The target was an N-acetyltransferase domain-containing protein.

Target sequence: MVVALQRVPESEKEILRNLYALYLHDLSKFTANIKIGADGFFEYEDLHMLWKNDGITPYFIKMNHSIVGFLLLLERPFLKKENDFGINDIFILNQYKGKGIGKQVIENLLEEKRGQYFVIELIKNVPAVTFWKKVYRELNIKFDERKQIIDDEECLVQTFKI

Starting binder sequence: SEELRKLLEAIEGAENLEEVREIESALLRVVRKEKGNSIFLRIAYFAIITISDEDMLPEFVEEVKEIIESAIEEE

The two are predicted to dock like this:
């Protein structure tokens, strides 16, 4: 099983847009702040901004050359203070969940990109909270955690150093 | 409108993250109306403001100003 991150070129933006539609629909279970657009799509209208800013990097997650999800990484020079990286989004297609792909992707990323990380999770998104706690435990990562209200939603803000 | 003009003045005068956080709900309402879901403002910049990356404030203010100014001009 080969799990890899591949940068999403702007020419494949529409593939990423389709994956974000699935992800945003899933997230809408946990917050009213994500609404379907007037045209009937869950989408970011400004998705092109991911290619307009150095330090914002979308990746496809691939398994044996097939796209199985995506990851959005924030890094320098977009980040400017103590955090070197932020894992903004990680999404695995339902057919590929429960196979250890998400953990393997994170492990590979952390081995290659050393530094201080932040992750923010909606508290109501129990699957995401459970995923990250399992990752921290299995990789022996010490992390700091605080609760914070963001956009009227309770979130966990987690930081760790690799 | 008068509400949009007040919001524009508030963001233009913001000197720190706390002042931005005080008007956050109103800013998000305008952004949702004008741009729908915005990855640049909603996830990337608001996440940064949450972790207190204050050096992002000028870029955030400029982007939000353009959105509010556009909303005012649409009448």

All structures and binding effects described here were computed and would need testing in the laboratory.

In step 1, with I39M, I43T and D53Q in the starting binder, its hold on the target was predicted to loosen greatly. Binder Ile39, on helix 3, had packed against target Tyr20, Tyr44, Asp46 and Leu50, Ile43 had grazed target Asn88, and Asp53 had hydrogen-bonded to the target backbone at Lys80 and Lys81. No reliable complex emerged to explain the loss, and the starting design remained the parent.

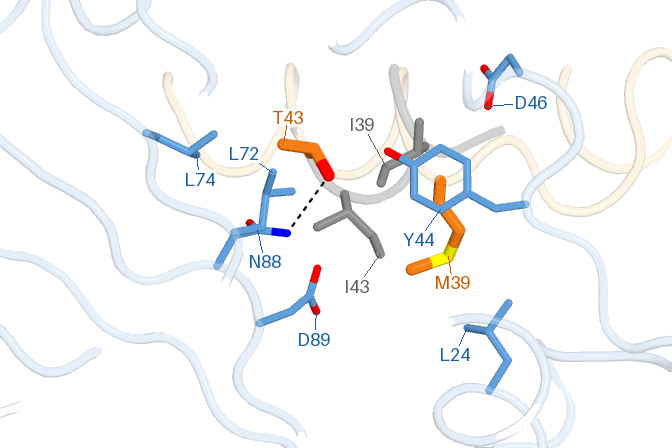
I39M and I43T near target Tyr44, Asp46 and Asn88, with old side chains gray, new ones orange and target residues blue. Each close-up shows one of several predicted models, with close polar atoms joined by dashes; the text follows the consensus of the predictions, so the two can differ.

In step 2, owing to S38G, R42K and A47L, the modelled interaction was severely undermined. Binder Ser38 had hydrogen-bonded to target Asp46, and Arg42 had formed a salt bridge with target Asp151. Glycine lacks the hydroxyl and lysine has a shorter reach, but without a credible pose these explanations remained tentative.

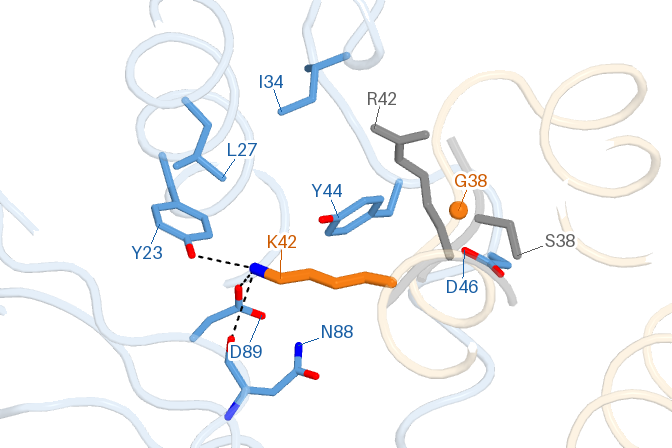
R42K and S38G near target Tyr44, Asp46 and Asp89.

In step 3, L28K, F40L and R42M amounted to a setback in predicted binding. Binder Leu40 kept the contacts of Phe40 with target Asp46 and Met49. However, Lys28 only brushed target Asp151, and the uncharged Met42 traded the salt bridge to it for packing on target Tyr44. The pose shifted, possibly because the grip on Asp151 had weakened.

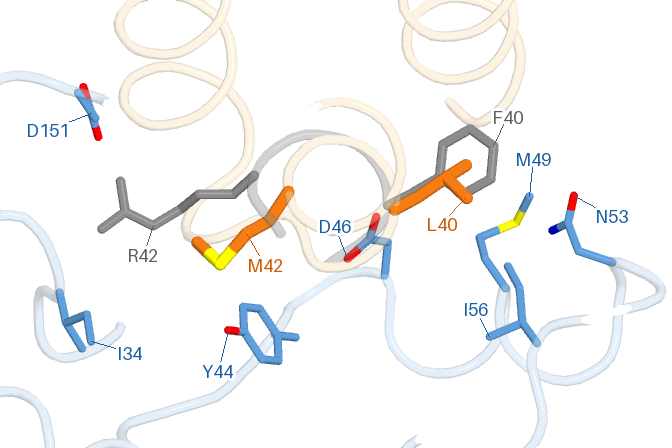
F40L and R42M near target Tyr44, Met49 and Asp151.

In step 4, the effect of R32Y on computed affinity was detrimental. Binder Tyr32, on helix 2, touched target Asn33 and Lys35 but could not replace the arginine's salt bridge to target Asp151. The pose moved and binder Glu24 and Leu28 also let go of Asp151, suggesting that the charge had anchored this helix.

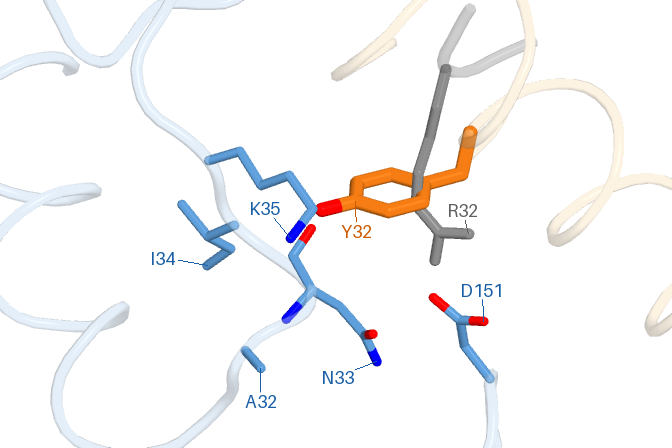
R32Y near target Asn33, Lys35 and Asp151.

In step 5, by the model's reckoning, the I39L/Y45R variant bound about as well as the parent. Binder Leu39 filled the same hydrophobic site and reached target Leu72, while Arg45 picked up target Ile150. Other contacts came and went as the pose shifted, perhaps cancelling out, and the parent was kept.

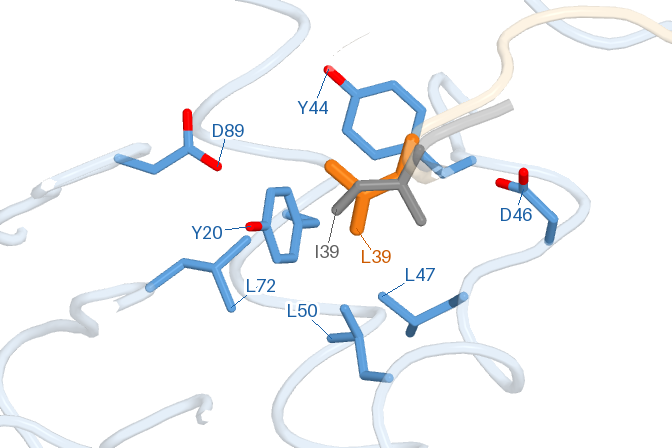
I39L near target Tyr20, Tyr44, Leu50 and Leu72.

In step 6, the binder with F46H was expected to bind more avidly than the parent. Binder Phe46 had made no lasting contact, whereas His46 hydrogen-bonded to target Asn88 and packed against Phe118 and Ile120. A small ring with polar nitrogens probably suited this partly polar, partly hydrophobic site. The variant became the parent.

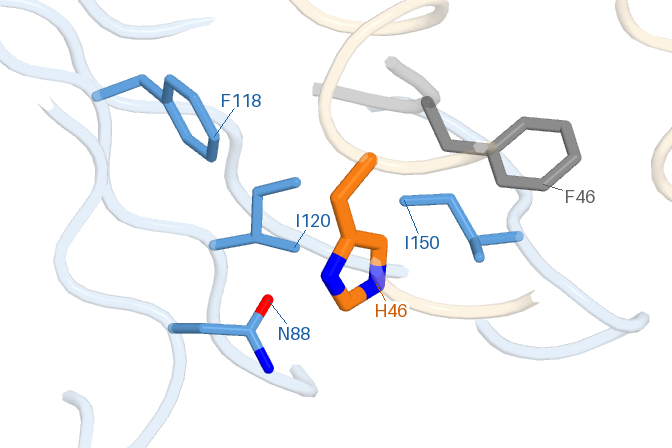
F46H near target Asn88, Phe118 and Ile120, with the old binder superposed on the new pose.

In step 7, with I43Y present, the predicted hold loosened sharply. Binder Ile43 had by then settled against target Ile56, Leu74 and Phe78. The variant had no dependable pose, but a large ring with a hydroxyl was plausibly a poor fit among these nonpolar side chains.

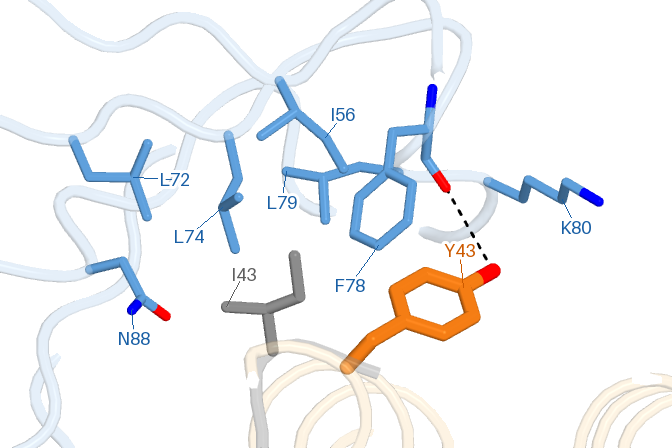
I43Y near target Ile56, Leu74 and Phe78.

In step 8, as a result of S38R and I43L, the computed interaction was badly weakened. The substitutions removed the binder serine's hydroxyl, which had bonded to target Asp46, and altered the branching of the side chain facing target Ile56, Leu74 and Phe78. The complex could not be modelled reliably, and either change might have been responsible.

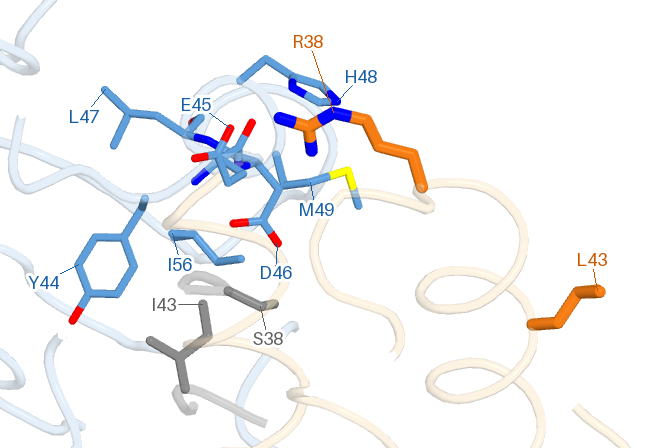
I43L and S38R near target Asp46 and Ile56, with the variant superposed on the parent's pose.

In step 9, R21A, R29L and F60N represented a large decline in predicted binding. Binder Ala21 removed a positive charge from beside target Arg146, which should have helped, but Asn60 largely gave up the packing of Phe60 on target Lys81. Leu29 lost the arginine's faint contact with target Asp151 and Asp152, and binder Asn37 lost backbone partners at target Lys35 and Glu43.

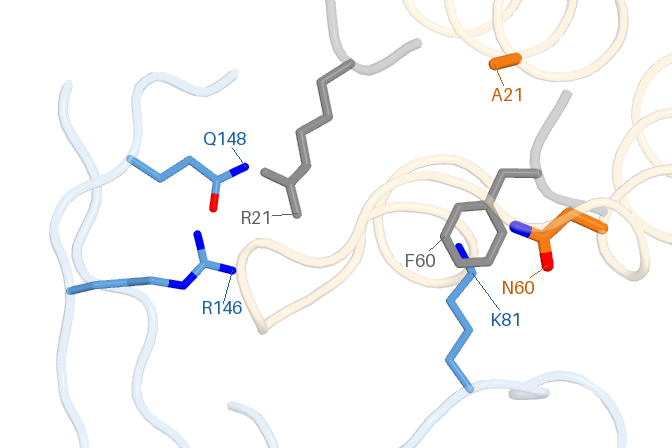
F60N and R21A near target Lys81 and Arg146.

In step 10, the effect of H46W on modelled affinity was strongly detrimental. Binder Trp46 packed on target Ile120 and Ile150 but lost the hydrogen bond to Asn88 and the contact with Phe118. Like phenylalanine, it was presumably too bulky and poorly equipped to reach Asn88.

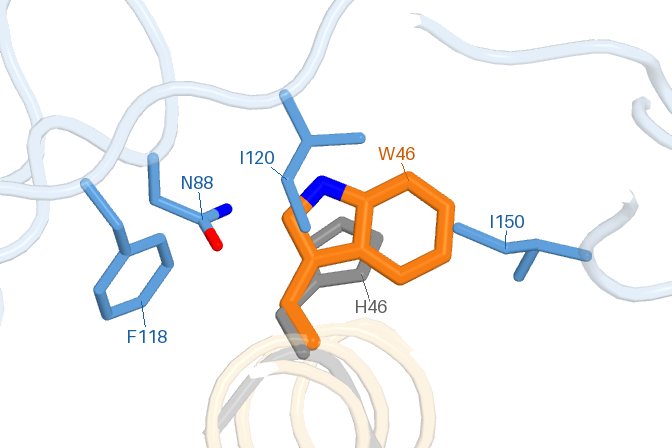
H46W near target Asn88, Phe118, Ile120 and Ile150.

In step 11, the model judged the R29L variant a much weaker binder than the parent. Binder Arg29 had only skimmed target Asp151 and Asp152, so its direct contacts did not explain the size of the loss. Longer-range attraction to this acidic loop may have mattered, and R29L could have accounted for much of the result in step 9.

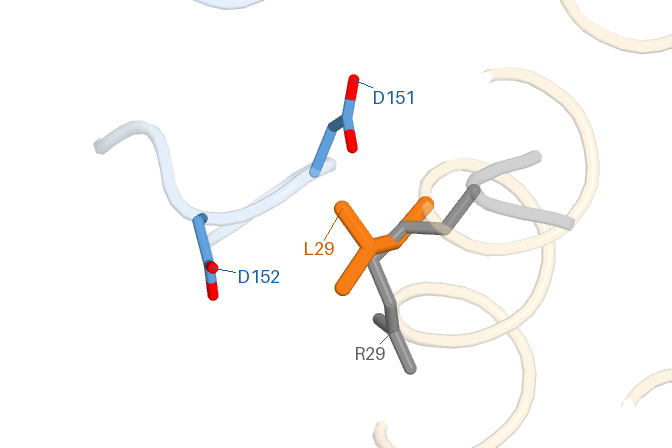
R29L near target Asp151 and Asp152.

In step 12, the binder with A44V and D53P was predicted to bind more tightly than the parent. Binder Val44 packed on target Phe78, which alanine had scarcely reached, although binder Phe40 lost that contact. Pro53 made no steady contact but removed a negative charge near target Glu82 and may have stiffened the start of helix 4. Both were carried forward, their contributions unresolved.

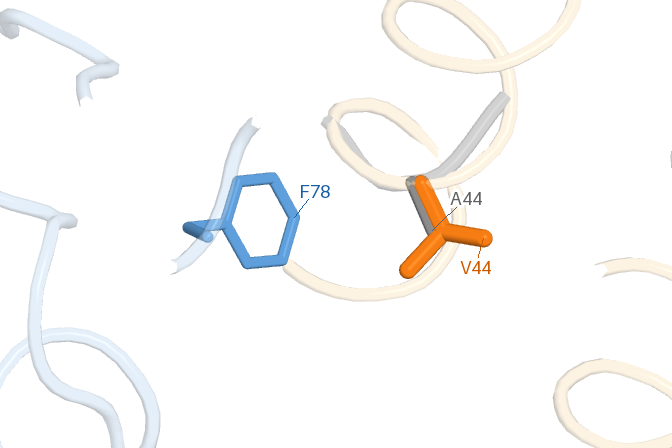
A44V near target Phe78.

In step 13, with E34L, I39L and I49Y present, the hold was predicted to slacken considerably. Binder Leu39 added target Tyr20 to its contacts and Tyr49 added Gln148, while Val44 came away from target Phe78. Binder position 34 had no steady target contact as either glutamate or leucine, and the contacts offered no clear explanation.

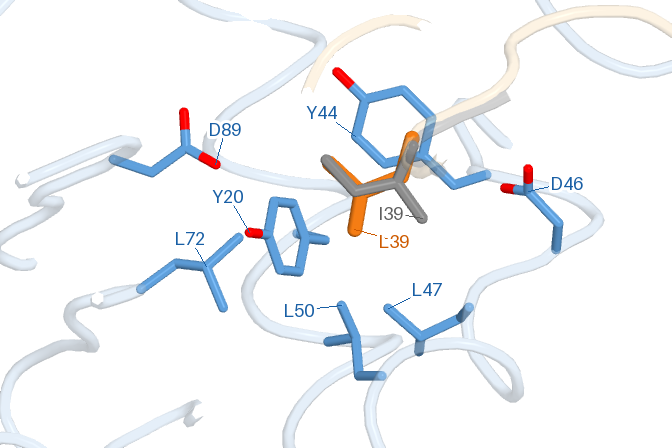
I39L near target Tyr20, Tyr44, Leu50 and Leu72.

In step 14, because of S25K, R32A and F40Y, the modelled interaction was greatly impaired. Binder Lys25 gained a salt bridge to target Asp152 and Tyr40 reached Ile56, but Ala32 lost both the packing on target Asn33 and the salt bridge to Asp151. Although binder Arg29 took up the latter, the outcome was consistent with a need for Arg32, as in step 4.

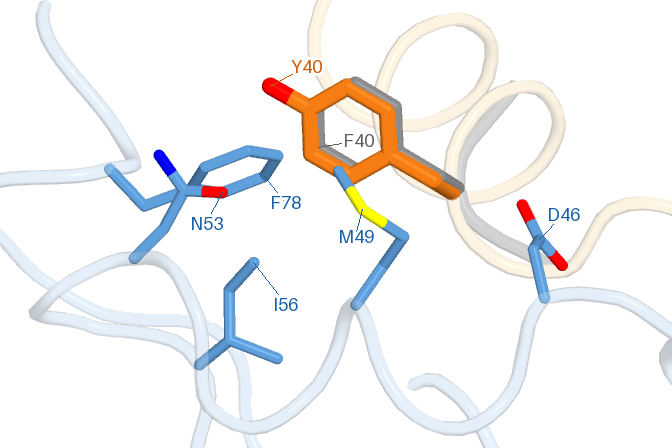
F40Y near target Asp46, Met49 and Ile56.

In step 15, R32W and I39R marked a major setback in computed binding. The pair removed the binder charge facing target Asp151 and introduced one at the largely hydrophobic site formed by target Tyr44, Leu50 and Leu72. Either could have been damaging, but no trustworthy pose was obtained.

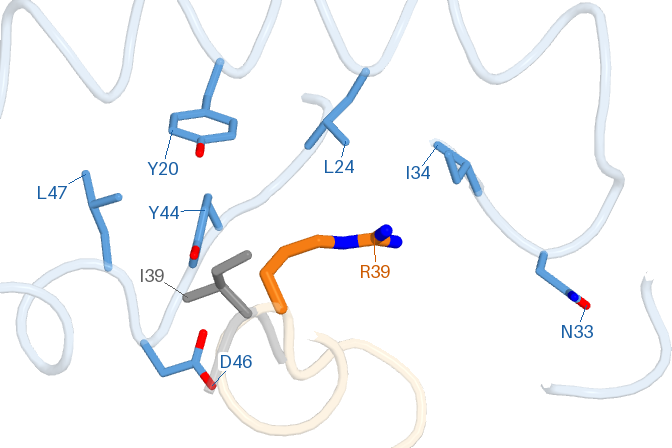
I39R near target Tyr20, Tyr44 and Asp46.

In step 16, the effect of I39L, A47K and I49Y on predicted affinity was beneficial, and all three were retained. Binder Leu39 and Tyr49 made the same contacts as in step 13. Lys47 packed on target Phe78 and Leu79, which alanine had hardly touched, and hydrogen-bonded to the Phe78 backbone, despite lying near the like-charged target Lys80. The contrast with step 13 pointed to gaining Lys47, keeping Glu34, or both.

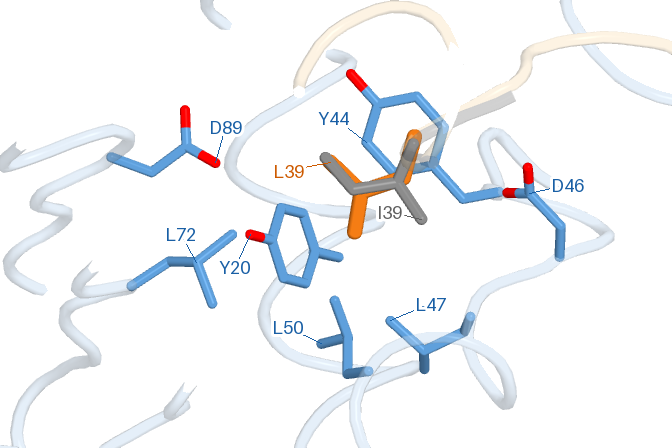
I39L near target Tyr20, Asp46, Leu50 and Leu72.

The best design overall carried I39L, A44V, F46H, A47K, I49Y and D53P. It had a confidently modelled interface and was predicted to bind far better than the starting design.

Final binder sequence: SEELRKLLEAIEGAENLEEVREIESALLRVVRKEKGNSLFLRIVYHKIYTISPEDMLPEFVEEVKEIIESAIEEE

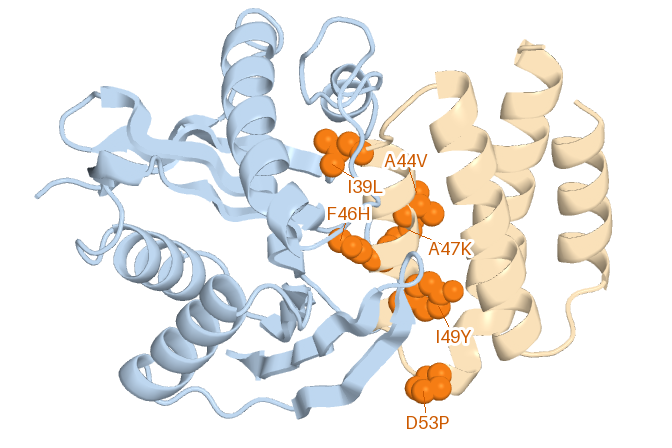
The final complex, with the target pale blue, the binder pale orange and side chains differing from the start shown as orange spheres.

The predictions favored an interface built on binder helix 3. Leucine or isoleucine at binder position 39 suited the site around target Tyr44, Leu50 and Leu72, with Phe40 against target Met49 and Ile43 against target Ile56, Leu74 and Phe78. Binder position 46 called for a compact polar ring, histidine, to bond with target Asn88. Val44 and Lys47 near target Phe78, Tyr49 at target Gln148 and Ile150, and Pro53 were supported only in combinations.

Around this core, the predictions favored keeping binder Arg29 and Arg32 toward the acidic Asp151 and Asp152 loop of the target. Less certainly, they favored Ser38 at target Asp46 and Arg42, which finally paired with target Asp89. The changes most clearly to avoid were tyrosine at binder position 43, tryptophan at 46, and loss of the positive charge at 29 or 32.